# Designing a minibinder against non-specific lipid-transfer protein-like 1

The target is non-specific lipid-transfer protein-like 1 from Caenorhabditis elegans.

Target sequence: MAFKSDVIFEEIKERIATDKEMVKKVGTSFRMTIAGADGKTKVWTIDAKSDTPYVGDDSSRPVEIEINIKDSDFIAIAAGKMKPDQAFMQGKMKLKGNIAKAMKLRTILDPKMLKAKL

Starting binder: SIKYKYRFFIFKGGTQVMIQIEIDKNGNAKPPQIPIQPPNKELEKIKDLRKKYPVKTEKDADKFVDKVREALKKYAKKHGDILEEEEDDYED

Predicted complex (target, then binder):
């Protein structure tokens, strides 16, 4: 099953490579486990903390924050239909790690910065 | 512009409490949201502070945060835990 969030992670990958201000502002690292409608999962790593920022499927990198979220909920955040803090408050985003750092996801998934034509 | 007050209370033992308070252009505050992760029955009682210290303005919000901080410090002492606090305010 294809994950609709894949296009968003590819956009984040481009931004992390070109936008050093965003990397500084985020300053942490995430392992994002995306759950598809059929219960299958896909894992992405977003590393905005190390000297070599990275977005990809390399799960060997250590991360500070682990997040579990449905593909549909992730898309809703990226589209601006739901804020990351709202997703957390509603139990749609399961989190391991420092919650204050986790809210830096707000910077990564900003619809204005994701070129809302997605 | 709408102002958001976030306070993050992080226990070394793993439990985390967030307070989120939305304040509108006129200075009126919505009721505080206080998610607790992982679920914790003892800490859920902190939400009762919303009835004792109603939040309608930004000044009320600051007082409410102080009362929650006091309660969380007592919890930390009772359980031999260490509490760290972070804040994040932003305008939409």
């Amino acid at each position: 099953m294809a994950f609709k969030s894949d296009v968003i992670f590819e956009e984040i990958k481009e931004r992390i490579a070109t936008d050093k201000e965003m990397v500084k502002k985020v300053g942490t690292s995430f392992r994002m486990t995306i759950a598809g409608a059929d219960g299958k999962t896909k894992v992405w790593t977003i590393d905005a903390k190390s000297d070599t920022p990275y977005v990809g499927d390399d799960s060997s990198r250590p991360v500070e924050i682990e997040i579990n979220i449905k593909d549909s909920d992730f898309i809703a955040i990226a589209a601006g239909k739901m804020k990351p803090d709202q997703a957390f408050m509603q139990g749609k985003m399961k989190l391991k790690g420092n919650i204050a750092k986790a809210m830096k996801l707000r910077t990564i998934l900003d619809p204005k910065m994701l070129k809302a034509k997605l | 512009s709408i102002k958001y007050k976030y306070r993050f209370f992080i226990f070394k033992g793993g439990t985390q409490v967030m307070i989120q308070i939305e304040i509108d252009k006129n200075g009126n505050a919505k009721p505080p949201q206080i998610p607790i992760q992982p679920p914790n029955k003892e800490l859920e009682k902190i939400k009762d502070l919303r009835k004792k210290y109603p939040v309608k303005t930004e000044k009320d919000a600051d007082k409410f945060v102080d009362k929650v901080r006091e309660a969380l410090k007592k919890y930390a002492k009772k359980h031999g835990d260490i509490l760290e606090e972070e804040e994040d305010d932003y305008e939409d």

Every structure and effect here comes from comparing computer predictions, and nothing is measured.

## The target's Met89 patch and charged edge

Is binding preserved in the variant that changes binder glutamine 20 to leucine and proline 35 to lysine?

Result: Preserved and improved, by prediction. Binder Pro35 rests against target Phe88, while Lys35 reaches Met89 as well. Binder Leu20 only grazes target Asp85 and Met89, where Gln20 lay against Met89. Lysine's long stem may cover this hydrophobic patch better, but this comparison cannot divide the credit. The variant becomes the reference, the design on which further mutations are made.

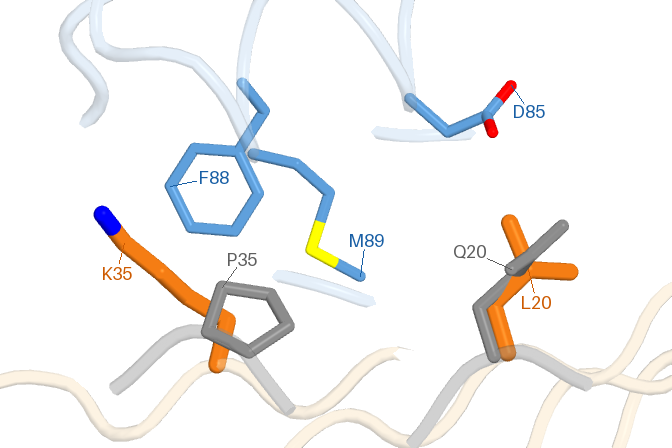
Proline 35 to lysine and glutamine 20 to leucine beside target Asp85, Phe88 and Met89, with old side chains gray, new ones orange and the target's blue. Dashes in these pictures mark polar contacts in a single prediction; the text follows the consensus of the predictions, so the two can differ.

Is the interaction likely to be reinforced by changing binder tyrosine 90 to glutamate?

Result: Yes, it is predicted to be reinforced. The tyrosine leans on target Arg106, whereas glutamate forms salt bridges with both Lys83 and Arg106. A negative charge plausibly suits these two positive neighbours. Glu90 joins the reference.

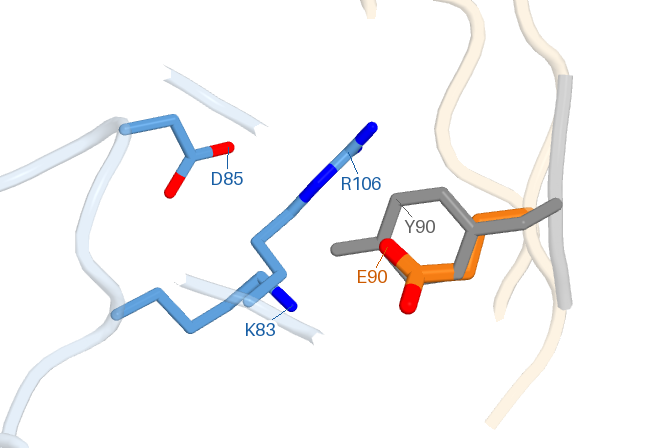
Tyrosine 90 to glutamate near target Lys83, Asp85 and Arg106.

Does mutating its isoleucine 82 to glutamate make the binder stickier?

Result: No, about equally sticky as modelled. Neither side chain at this loop position keeps contact with the target, and the reference stands.

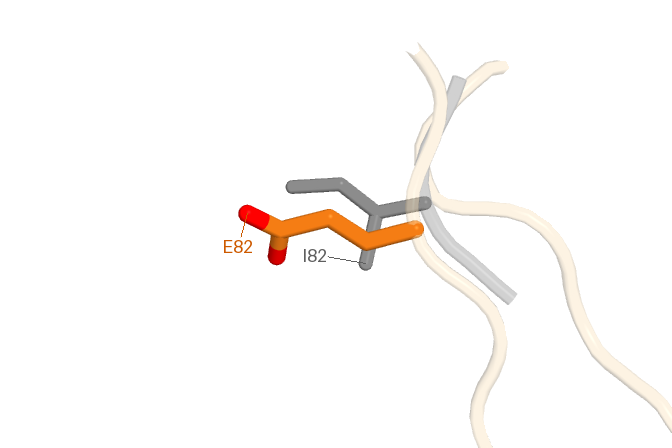
Isoleucine 82 to glutamate, with no target residue nearby.

Is binding preserved when the binder combines isoleucine 82 to glutamate with glutamate 90 to tyrosine?

Result: No, predicted binding is reduced. Binder Tyr90 touches target Arg106 but gives up the salt bridges to it and Lys83. New bridges from binder Asp92 to target Lys83 and Lys112 apparently fail to compensate. Since the mutation at 82 is neutral alone, the loss points to position 90, and the reference keeps its glutamate.

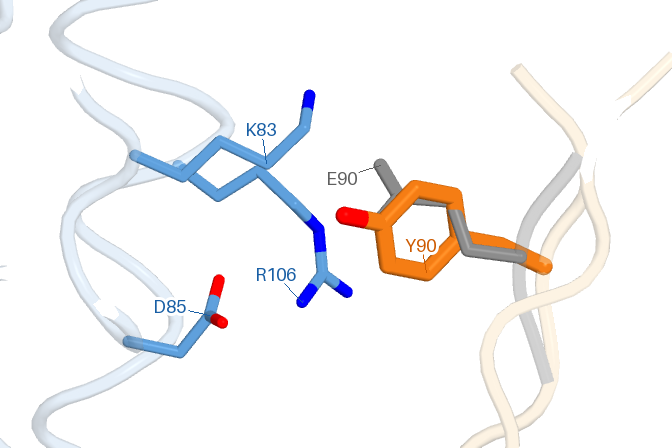
Glutamate 90 to tyrosine near target Lys83, Asp85 and Arg106.

## The binder's strands and their surroundings

Is the interaction likely to be reinforced by changing binder glutamine 16 to isoleucine, methionine 18 to leucine, isoleucine 34 to valine and glutamine 37 to arginine?

Result: No, it is predicted to be severely undermined. In the reference, binder Gln16 hydrogen-bonds to the target backbone at Gly97 and Ile99, and binder Gln37 does so at Leu95. Binder Met18 nestles among target Asp85, Phe88, Met89, Ile99 and Met103. Disturbing these contacts may be costly, but the variant cannot be placed reliably on the target, and no single mutation can be blamed.

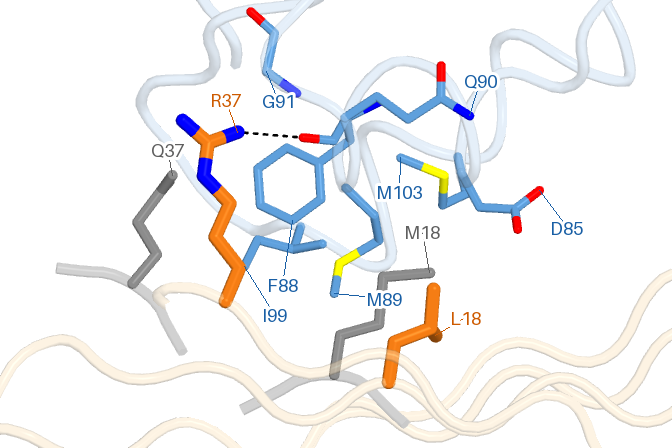
Methionine 18 to leucine and glutamine 37 to arginine around target Phe88, Met89, Ile99 and Met103.

Does changing its tyrosine 6 to glutamate and glutamine 33 to glutamate make the binder stickier?

Result: No, it is expected to be about equally sticky. Binder Glu6 gains a salt bridge to target Arg106, but replaces tyrosine's hydrogen bond to target Asp85 with a nearby like charge. Binder Glu33 stays on target Met89 and loses the hydrogen bond to Gln86. Gains and losses may cancel, and neither mutation is kept.

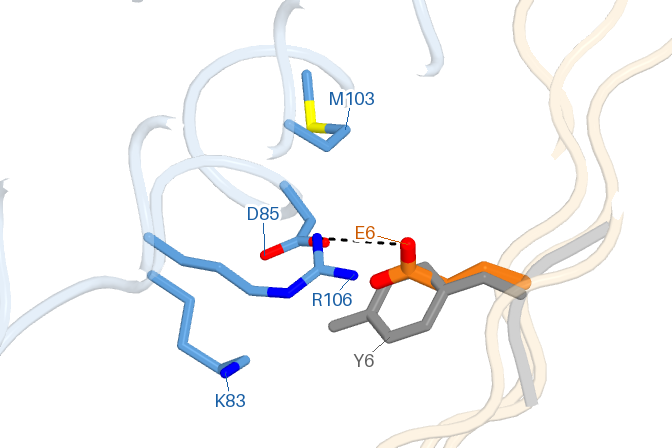
Tyrosine 6 to glutamate among target Lys83, Asp85, Met103 and Arg106.

Is binding preserved on changing binder glutamate 44 to aspartate?

Result: Yes, essentially preserved in the prediction. This helix position keeps its charge and has no lasting target contact either way. The reference is unchanged.

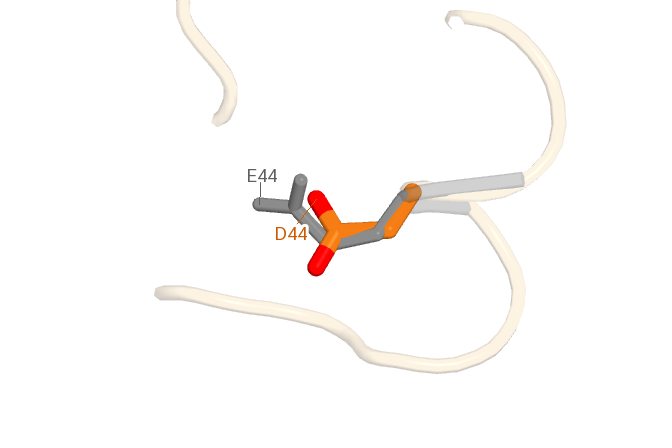
Glutamate 44 to aspartate, with no target residue in range.

Is the interaction likely to be reinforced by changing binder phenylalanine 8 to histidine and lysine 35 to arginine?

Result: No, the modelled interaction is greatly undermined. In the reference, binder Phe8 lies on target Ile99, Ala100 and Met103, a nonpolar surface that probably suits the more polar histidine poorly. Arginine may also contribute, and with no dependable model of this complex, the cause stays open.

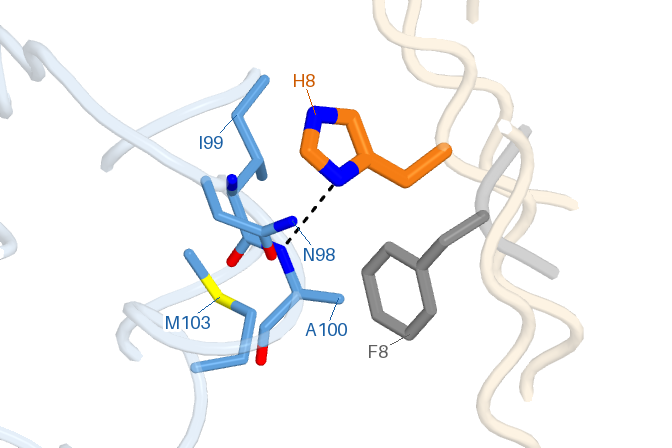
Phenylalanine 8 to histidine beside target Asn98, Ile99, Ala100 and Met103.

Does changing its tyrosine 4 to proline and glutamine 16 to aspartate make the binder stickier?

Result: No, far less sticky by prediction. Binder Pro4 scarcely reaches target Lys83, on which the tyrosine rests, and proline lacks the backbone NH that helps strands pair. The shorter binder Asp16 keeps the hydrogen bond to the backbone of target Ile99 but loses the one to Gly97. Either mutation could explain the drop.

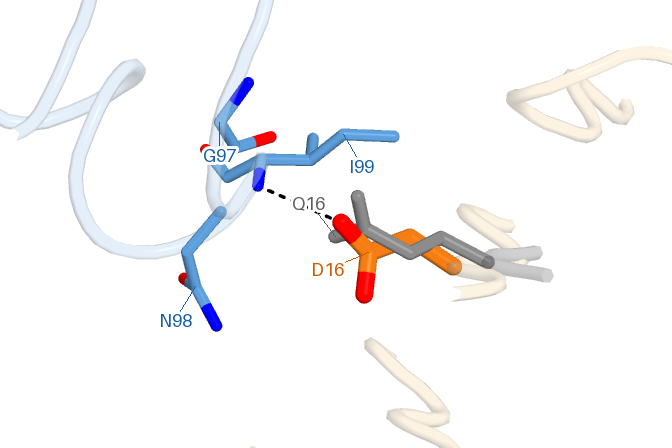
Glutamine 16 to aspartate beside target Gly97, Asn98 and Ile99.

## Around target Phe88 and Asp85

Is binding preserved on changing binder lysine 25 to glutamate, lysine 35 to proline, lysine 41 to proline and glutamate 90 to tyrosine?

Result: No, computed binding is sharply reduced. Binder loop positions 25 and 41 make no stable target contact. Binder Tyr90 forfeits the salt bridges to target Lys83 and Arg106, while binder Pro35 still meets target Phe88 and Met89. Lost charge pairing and a proline within a strand are both plausible causes.

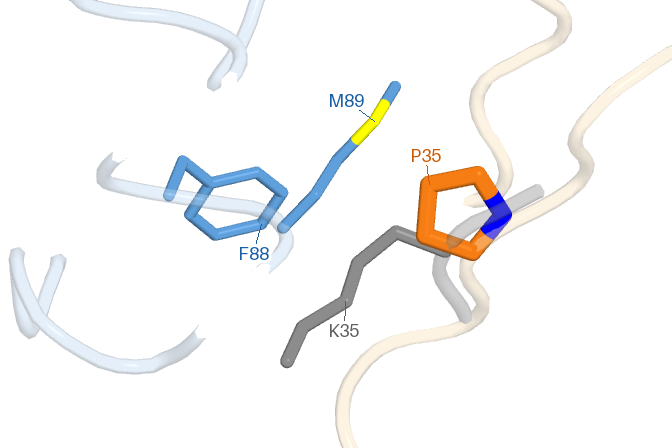
Lysine 35 to proline against target Phe88 and Met89.

Is the interaction likely to be reinforced by changing binder tyrosine 6 to glycine, glycine 13 to lysine, glutamate 84 to threonine and glutamate 90 to tyrosine?

Result: Yes, the prediction has it reinforced. Binder Gly6, Lys13 and Thr84 hold no steady contact with the target. Binder Tyr90, however, now lies against target Lys83 and Arg106 and hydrogen-bonds to Asp85, as binder Tyr6 does in the reference. Removing one ring may make room for the other, which would explain why Tyr90 fares worse while Tyr6 is present, though no variant isolates this. All four mutations enter the reference.

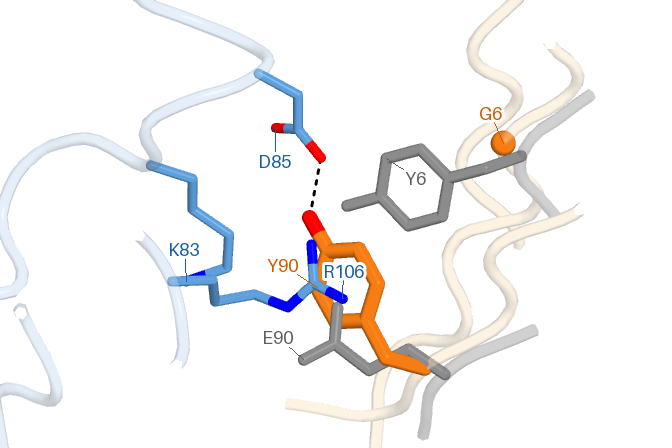
Glutamate 90 to tyrosine and tyrosine 6 to glycine near target Lys83, Asp85 and Arg106.

Does changing only its lysine 35 to proline make the binder stickier?

Result: No, much less sticky as modelled. Proline still touches target Phe88 and Met89, but the hydrogen bond to the Phe88 backbone disappears, and binder Met18 loses contact with target Asp85 and Ile99. Proline cannot donate a hydrogen bond and may distort the strand. Here the effect belongs to one position, and Lys35 stays.

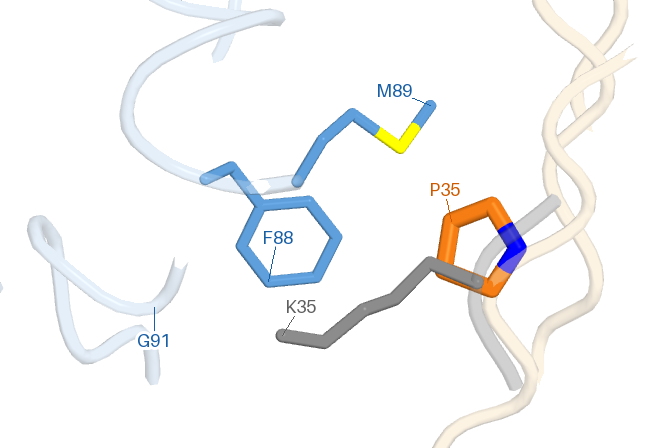
Lysine 35 to proline beside target Phe88, Met89 and Gly91.

Is binding preserved on changing binder glycine 6 to tyrosine, phenylalanine 11 to threonine, lysine 35 to proline and asparagine 40 to glutamine?

Result: No, predicted binding falls steeply. Binder Tyr6 regains its hydrogen bond to target Asp85, and binder positions 11 and 40 have no consistent target contact. Binder Pro35 again loses the bond to the backbone of target Phe88. Given its effect alone, the proline could account for the decline.

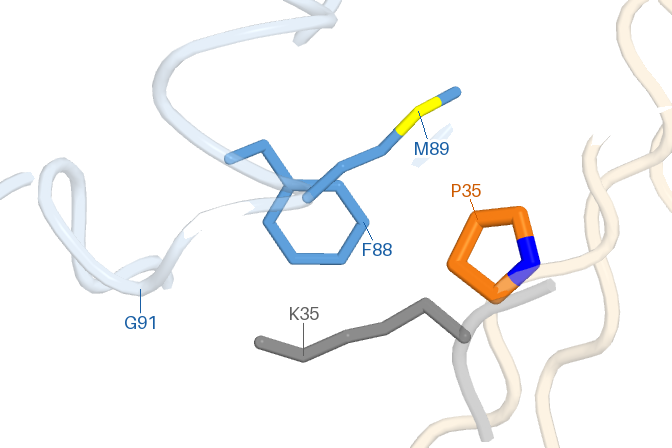
Lysine 35 to proline in this variant, with target Phe88, Met89 and Gly91.

Is the interaction likely to be reinforced by changing binder isoleucine 10 to glutamine and leucine 20 to lysine?

Result: No, it is expected to be undermined. Binder Gln10 adds a hydrogen bond to target Asn98, and binder Lys20 a salt bridge to target Asp85. Yet binder Met18 and Glu86 lose touch with target Ile99 and Ala100, respectively. The new polar bonds may not repay the lost packing and the cost of shedding water.

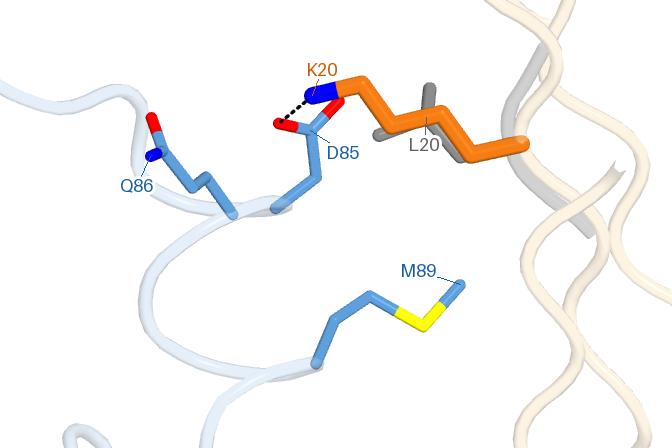
Leucine 20 to lysine near target Asp85, Gln86 and Met89.

Does changing its tyrosine 4 to histidine, glutamine 16 to tyrosine, glutamine 33 to tyrosine and glutamine 37 to methionine make the binder stickier?

Result: No, it is predicted to be far less sticky. The variant's placement is too uncertain to read contacts from. It removes the binder Gln16 and Gln37 amides, from positions that bond to the target backbone, which is a plausible but unproven cause.

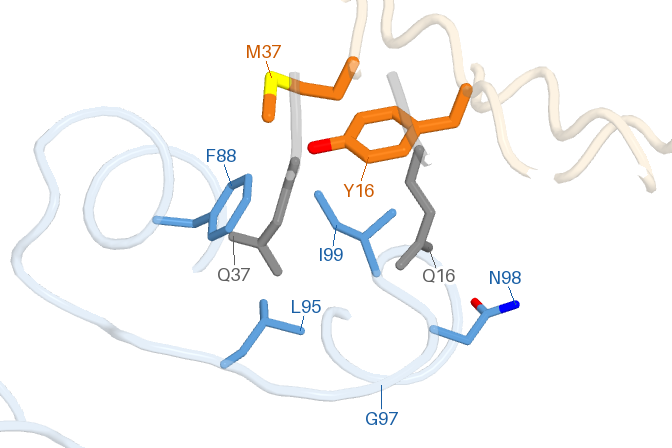
Glutamine 16 to tyrosine and glutamine 37 to methionine around target Phe88, Leu95, Gly97 and Ile99.

## The whole interface

The best design carries tyrosine 6 to glycine, glycine 13 to lysine, glutamine 20 to leucine, proline 35 to lysine and glutamate 84 to threonine, with its original Tyr90 restored. Its interface is confidently modelled, and its predicted binding is far better than the starting binder's.

Final sequence: SIKYKGRFFIFKKGTQVMILIEIDKNGNAKPPQIKIQPPNKELEKIKDLRKKYPVKTEKDADKFVDKVREALKKYAKKHGDILTEEEDDYED

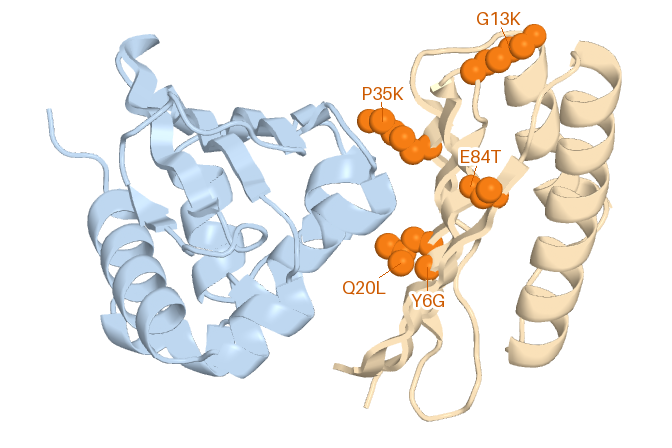
The final complex, with the target pale blue, the binder pale orange and side chains that differ from the start as orange spheres.

What does this target want? The predictions favor hydrophobic side chains, binder Phe8 and Met18, over the surface formed by target Phe88, Met89, Ile99 and Met103, with binder Leu20 alongside. They favor hydrogen bonds to the target backbone from binder Gln16, Lys35 and Gln37, although of all these positions only 35 is tested alone.

Near target Lys83, Asp85 and Arg106, the preference depends on context: binder position 90 does better as glutamate when Tyr6 is present, while the best design pairs Tyr90 with Gly6. Acidic binder Asp88 and Asp92 supply salt bridges there.

The predictions disfavor proline in the contacting strands, most clearly at binder position 35. More tentatively, they argue against replacing binder Gln16 and Gln37, or trading hydrophobic packing for extra polar bonds.